Tuning a nanobody against a plasmid stabilization protein

The surface this nanobody covers is largely helical and mixes hydrophobic side chains with acidic ones. It belongs to a plasmid stabilization system protein from Clostridia, possibly one domain of it.

Target: MQYRLRVTREASEDVTGLAGYIARKFANIDAALNFLDKYDKEVQRLTNFPFGYRGVSFEYRGYEIRIKSFGTYNVFFTVDIAEKQVFVLRVLKDRQDWKTILGSQDEYHFE

Starting nanobody: QVQLQESGGGLVQAGGSLRLSCAASGNTFRIRLMGWYRQAPGKEREFVAAIYGPRLTMYADSVKGRFTISRDNAKNTVYLQMNSLKPEDTAVYYCASSLRTYWGQGTQVTVSS

Predicted starting complex, target first:
């Protein structure tokens, strides 16, 4: 059963920042474009089986925050069963302190 | 499953402008990353510009400040505004979705001096 995908402003800004960092770090626009392509495919796949990913110890509006990893990046999202929606909250590198980030953030903005 | 159709190419004098369009049809709900590439005779296809979602744009260094990529989600169309054109911009311009998954047939841009 397919869910609708909703992406927060915060997650979009995360992706923008990551793509920019990749382009600068590797002096390579192709690396950044490959990251964007893979990210887009991975988040679209959340709409099929969003409950197949483990939760982390945080919630947003009563929903368990779940994690999907791809490469060295993590997508943090929630699932609204009643509205059949997946909300992508943040997209962070695996070495970022996501526990502090998720623990201190209690509002997200949808575009 | 997705069809891409470029338009807007043509012959233009150096210093002039052109606006390319890329209309997407078919199963377009998954098209968030679109871009433009170009290929000059005897050269490899090279990246020109990409747009992801509503705000993320990226440009090749050779076109920064002269070209602008934008999109109209209601029309499923991506645009490339090309200003201050140079003879070295002469190429066949290709629209791509998901950067390499779906390609248009290309539109010729010729810049004369």
């Amino acid at each position: 059963m397919q869910y609708r995908l909703r992406v927060t402003r915060e997650a979009s800004e995360d992706v923008t920042g990551l793509a920019g960092y990749i382009a600068r770090k590797f002096a390579n626009i192709d690396a950044a474009l490959n990251f964007l392509d893979k990210y887009d495919k991975e988040v679209q796949r959340l709409t099929n089986f969003p409950f197949g990913y483990r939760g982390v110890s945080f919630e947003y509006r009563g929903y368990e925050i779940r994690i999907k990893s791809f490469g060295t990046y993590n997508v943090f999202f929630t699932v609204d069963i009643a509205e059949k929606q997946v909300f992508v909250l943040r997209v962070l590198k695996d070495r970022q302190d996501w526990k502090t980030i998720l623990g201190s953030q209690d509002e997200y903005h949808f575009e | 499953q997705v069809q891409l159709q470029e338009s807007g190419g043509g012959l233009v004098q150096a210093g002039g402008s052109l606006r390319l369009s890329c209309a997407a049809s078919g199963n377009t709900f998954r098209i968030r990353l679109m871009g433009w590439y170009r290929q000059a005779p005897g050269k490899e296809r090279e990246f020109v510009a990409a747009i992801y979602g509503p705000r993320l744009t990226m440009y090749a260094d050779s076109v920064k400040g002269r070209f602008t990529i934008s999109r109209d989600n209601a029309k499923n169309t991506v645009y490339l505004q090309m200003n201050s054109l140079k003879p070295e911009d002469t190429a066949v311009y290709y629209c791509a979705s998901s950067l390499r998954t779906y390609w248009g047939q290309g539109t010729q841009v010729t810049v004369s001096s």

All structures and effects here are computed: a prediction, not an assay, decides each outcome. Numbering runs sequentially along each chain, with no antibody scheme. Substitutions are always in the binder, and each trial is compared with the current lead, initially the starting nanobody.

Problem 1. Does R to K at position 55, in CDR2, favour binding or disfavour it?

Solution. Neither, the prediction suggests, so the lead stays. Arginine forms a salt bridge with target E111 but lies near the positive target R9. Lysine makes no steady contact, so perhaps an attraction and a repulsion disappear together.

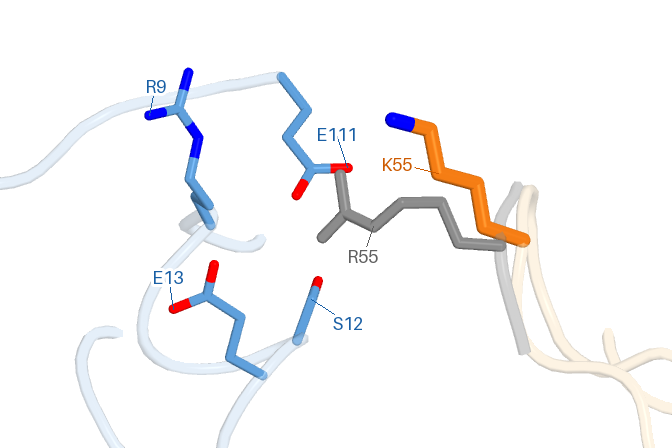
R to K at position 55, with the old side chain gray, the new one orange, and target residues including R9 and E111 blue. Here and below, any dashes link polar atoms that lie close in one sampled model; the text goes by what most predictions agree on, which may be fewer bonds.

Problem 2. If T to K at position 101, in CDR3, were adopted, would it be worth keeping?

Solution. Not especially; predicted binding barely changes. Neither side chain holds a contact with the target, so the added charge has no evident partner.

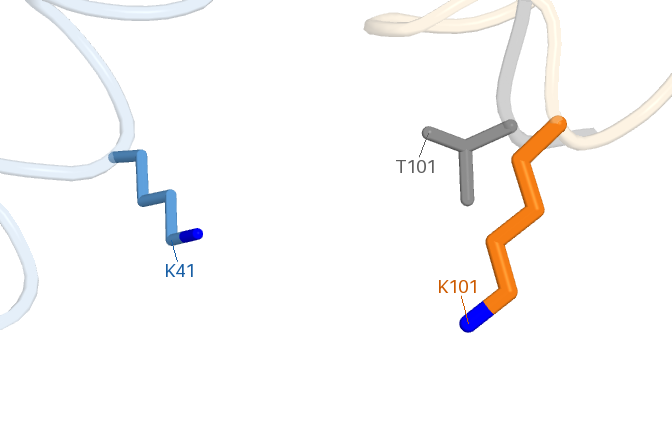
T to K at position 101, with target K41.

Problem 3. Is R to G at position 30, in CDR1, an upgrade?

Solution. No, more of a predicted sidegrade, and it is set aside. Arginine only grazes target Q2, D40 and Q44, while glycine grazes D40. There seems little to lose here.

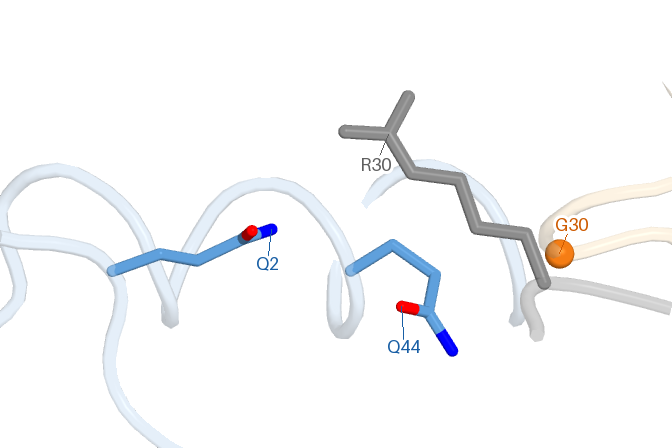
R to G at position 30, with target Q2 and Q44.

Problem 4. Does L to V at position 33, in CDR1, favour binding?

Solution. It disfavours predicted binding and is dropped. Leucine rests against target L36 and D37, whereas the shorter valine only brushes target L33 and L36, probably lacking the reach. Binder R55 also loses its salt bridge.

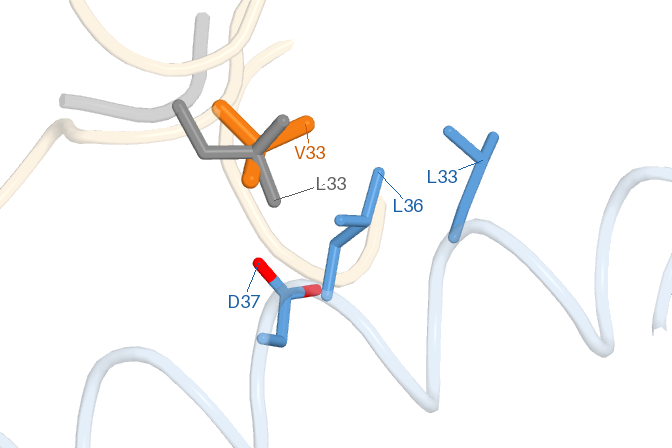
L to V at position 33, with target L33, L36 and D37.

Problem 5. Would R to Q at position 55, with L to R at position 56, be worth keeping?

Solution. No, predicted binding declines. Glutamine makes no steady contact. Leucine 56 lies against target T16 and L36; arginine keeps T16, adding a hydrogen bond, but leaves L36. Lost hydrophobic contact may matter, though this trial cannot separate the substitutions.

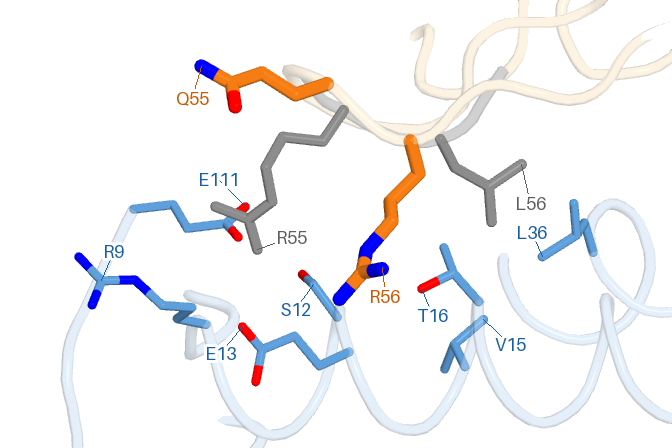
R to Q at position 55 and L to R at position 56, with target T16, L36 and E111.

Problem 6. Is R to D at position 55 an upgrade?

Solution. No, a sidegrade in the prediction, so arginine stays. Aspartate gives up the bridge to target E111 and finds no steady partner. Since even charge reversal is tolerated, this position appears to contribute little.

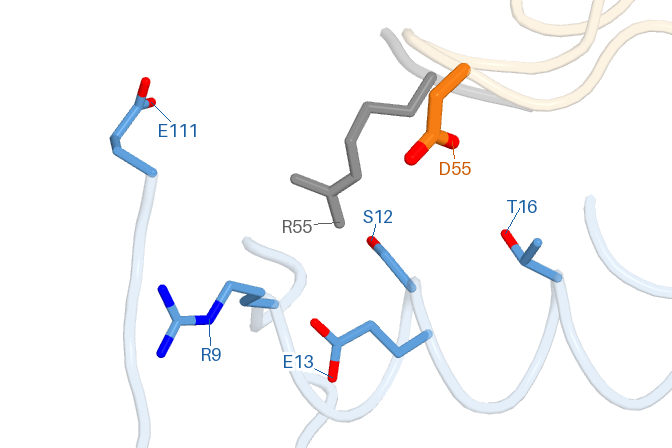
R to D at position 55, with target R9 and E111.

Problem 7. Does R to N at position 32, in CDR1, favour binding?

Solution. It favours predicted binding and enters the lead. Asparagine still sits against target D40, replacing arginine's salt bridge with a hydrogen bond, and binder S98 gains a hydrogen bond to target D37. The smaller side chain may let both loops settle better.

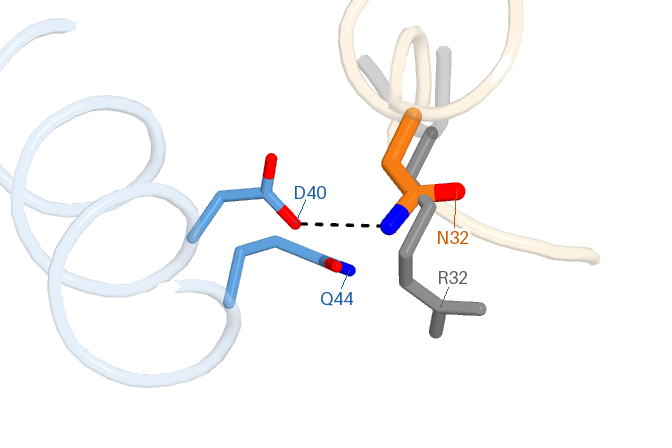
R to N at position 32, with target D40 and Q44.

Problem 8. Would L to F at position 33, with S to D at position 98 in CDR3, be worth keeping?

Solution. No, predicted binding declines sharply. Leucine in this lead touches target L33, L36 and D37; phenylalanine keeps only L33. Aspartate loses serine's hydrogen bond to target D37 and puts negative charge near target D40. Either change could hurt.

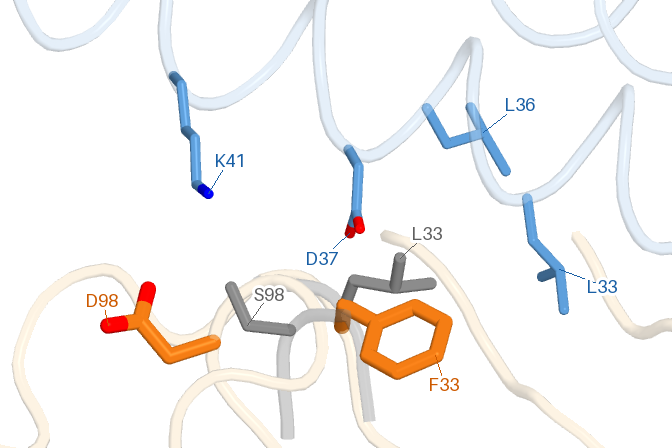
L to F at position 33 and S to D at position 98, with target L33, L36 and D37.

Problem 9. Is R to G at position 30 an upgrade now that the binder carries N32?

Solution. No, the prediction is again a sidegrade. Light contact with target D40 and Q44 shrinks to D40 alone, apparently at no cost, and the lead is unchanged.

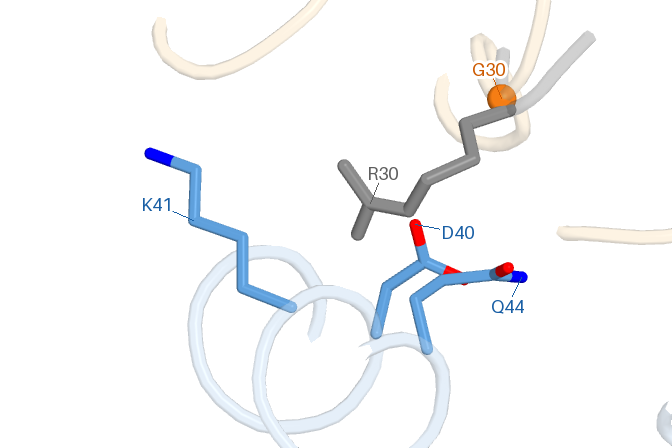
R to G at position 30, with target D40 and Q44.

Problem 10. Does L to Y at position 33, with S to N at position 98, favour binding?

Solution. The pair strongly disfavours predicted binding and is discarded. Tyrosine keeps target L33 but loses L36 and D37, and asparagine fails to replace serine's hydrogen bond. Binder N32, Y52 and L56 each lose a contact too, suggesting wider disturbance.

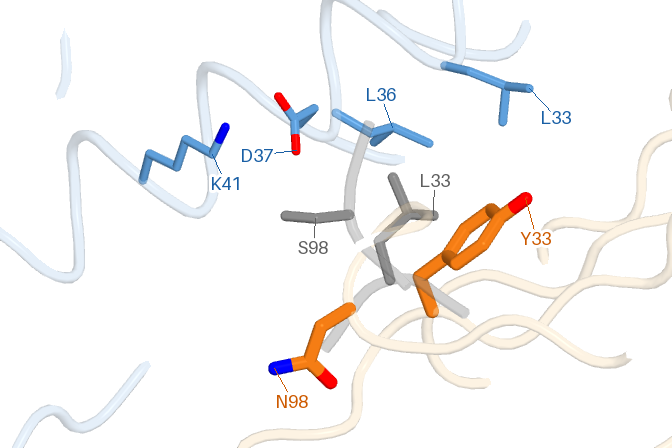
L to Y at position 33 and S to N at position 98, with target L33, L36 and D37.

Problem 11. Would S to Q at position 98 be worth keeping?

Solution. Not especially; computed binding hardly moves. Glutamine merely skims target D37, so serine's hydrogen bond to it looks dispensable.

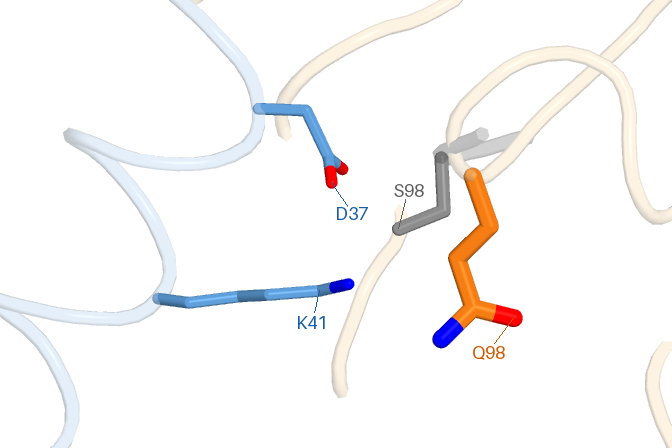
S to Q at position 98, with target D37 and K41.

Problem 12. Is R to S at position 30 an upgrade?

Solution. No, a predicted sidegrade that leaves the lead alone. Serine loses arginine's faint contacts with target D40 and Q44, which seem to add little.

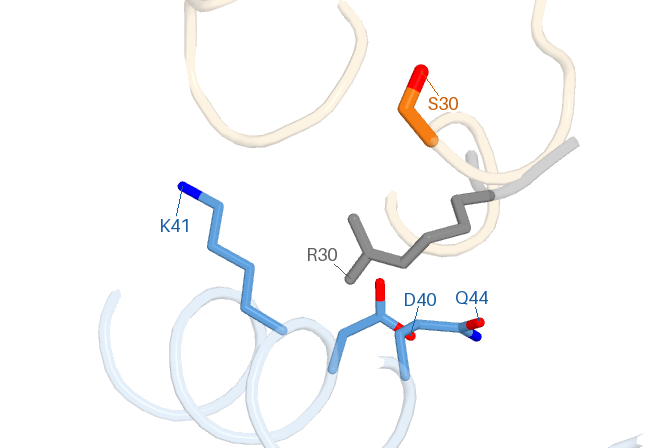
R to S at position 30, with target D40 and Q44.

Problem 13. Does L to F at position 33, by itself, favour binding?

Solution. It strongly disfavours predicted binding, so leucine stays. The ring loses target L36 and D37, and binder N32 loses its hold on target D40. Phenylalanine thus does damage without any change at 98. With valine also faring poorly, the site seems to need leucine's size and shape.

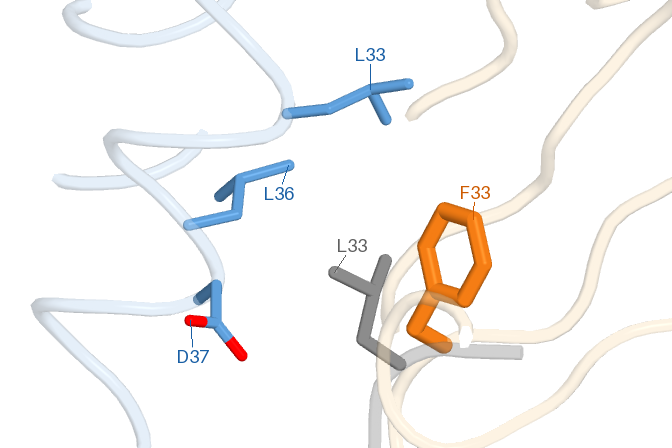
L to F at position 33, with target L33, L36 and D37.

Problem 14. Would S to G at position 98, with L to N at position 99, be worth keeping?

Solution. Yes, predicted binding improves, and both join the lead. Glycine gives up the hydrogen bond to target D37. Leucine 99 lies against target N34 and D37, with a backbone hydrogen bond to D37; asparagine lies against target L33 and D37 and hydrogen-bonds to N34. An amide plausibly suits these polar neighbours, and glycine may ease the turn, but neither earns credit alone.

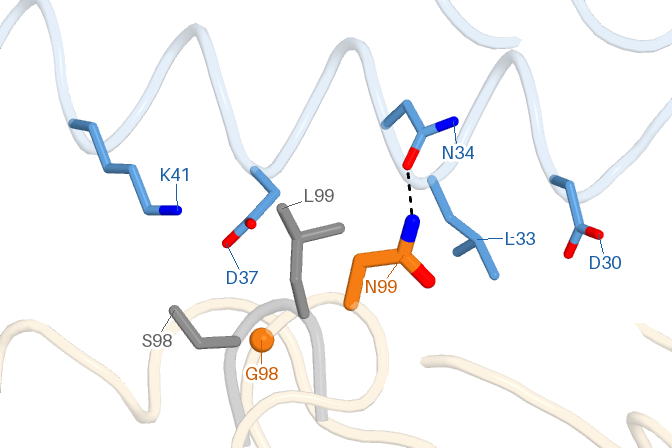
S to G at position 98 and L to N at position 99, with target L33, N34 and D37.

Problem 15. Is Y to K at position 52, in CDR2, an upgrade?

Solution. No, a large predicted downgrade, and it is rejected. Tyrosine covers target L36 and D40 and hydrogen-bonds to D40. Lysine touches both, adds target Y39 and forms a salt bridge with D40, yet binder N99 loses its contacts with target N34 and D37. The rigid ring may seat the binder in a way a flexible chain cannot.

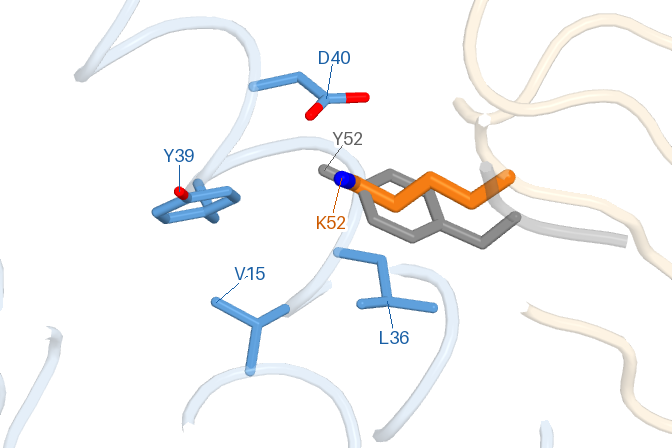
Y to K at position 52, with target L36, Y39 and D40.

Problem 16. Does N to D at position 32 favour binding?

Solution. It disfavours predicted binding, so asparagine stays. The shapes are similar, but a hydrogen bond donor to target D40 becomes a negative charge beside it, probably causing repulsion.

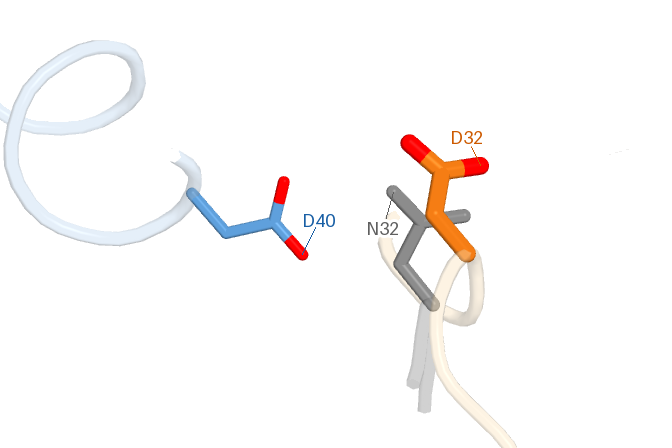
N to D at position 32, with target D40.

Problem 17. Would L to R at position 56, by itself, be worth keeping?

Solution. No, predicted binding falls steeply. Arginine keeps target T16 but leaves L36, as in trial 5. This spot appears to prefer a compact hydrophobic side chain.

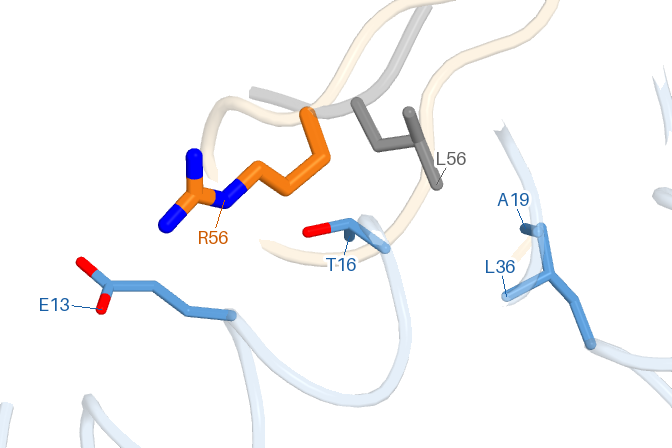
L to R at position 56, with target T16 and L36.

Problem 18. Is M to F at position 58, in CDR2, an upgrade?

Solution. Yes, a predicted upgrade, and it enters the lead. Methionine touches target I29 and L33; phenylalanine adds target A32 and L36, likely filling this hydrophobic patch more completely. Elsewhere, binder F29 gains contact with target V43 and T47, and binder R30 forms a salt bridge with target D37.

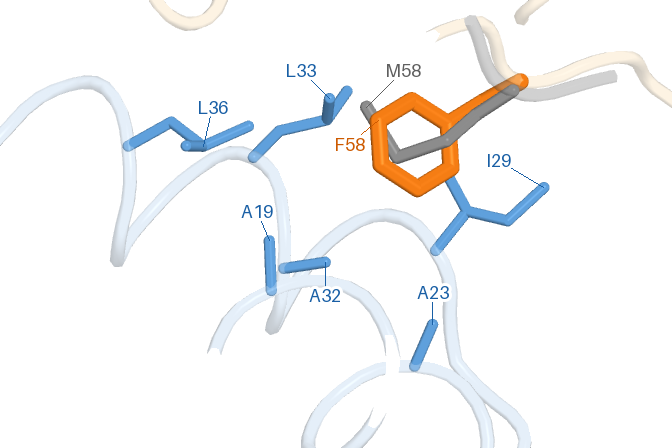
M to F at position 58, with target I29, A32, L33 and L36.

That design is the best overall. It carries N32, F58, G98 and N99, has a confidently modelled interface, and is predicted to bind far better than the start.

Final nanobody: QVQLQESGGGLVQAGGSLRLSCAASGNTFRINLMGWYRQAPGKEREFVAAIYGPRLTFYADSVKGRFTISRDNAKNTVYLQMNSLKPEDTAVYYCASGNRTYWGQGTQVTVSS

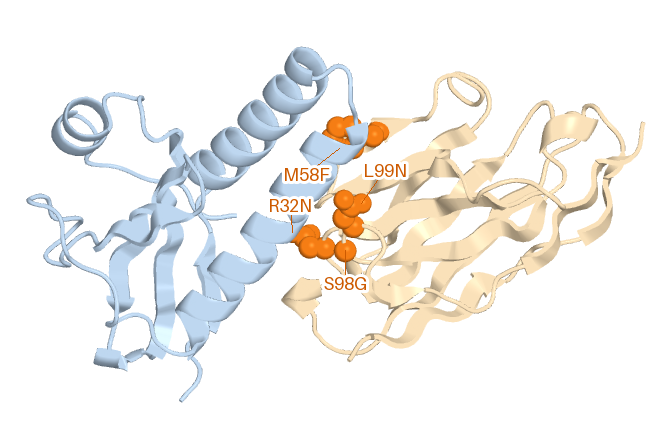
The final complex, with the target pale blue, the binder pale orange and the changed side chains as orange spheres.

The predictions favour a binder that covers the hydrophobic patch of target I29, A32, L33 and L36. That means leucine at binder positions 33 and 56, phenylalanine at 58, and tyrosine at 52, which also hydrogen-bonds to target D40. Binder F29, F47 and A50 add further packing, though they were never varied.

Along the polar edge of target N34, D37 and D40, the predictions favour neutral residues: asparagine at binder position 32, although its D40 contact is not evident in the final model, and glycine at 98 paired with asparagine at 99. Positions 30, 55 and 101 tolerated the single substitutions tried in earlier leads, but binder R30 and R100 end up in salt bridges with target D37 and D30, respectively. The predictions argue against valine or an aromatic ring at binder position 33, an acid at 32, and long positive side chains at 52 or 56.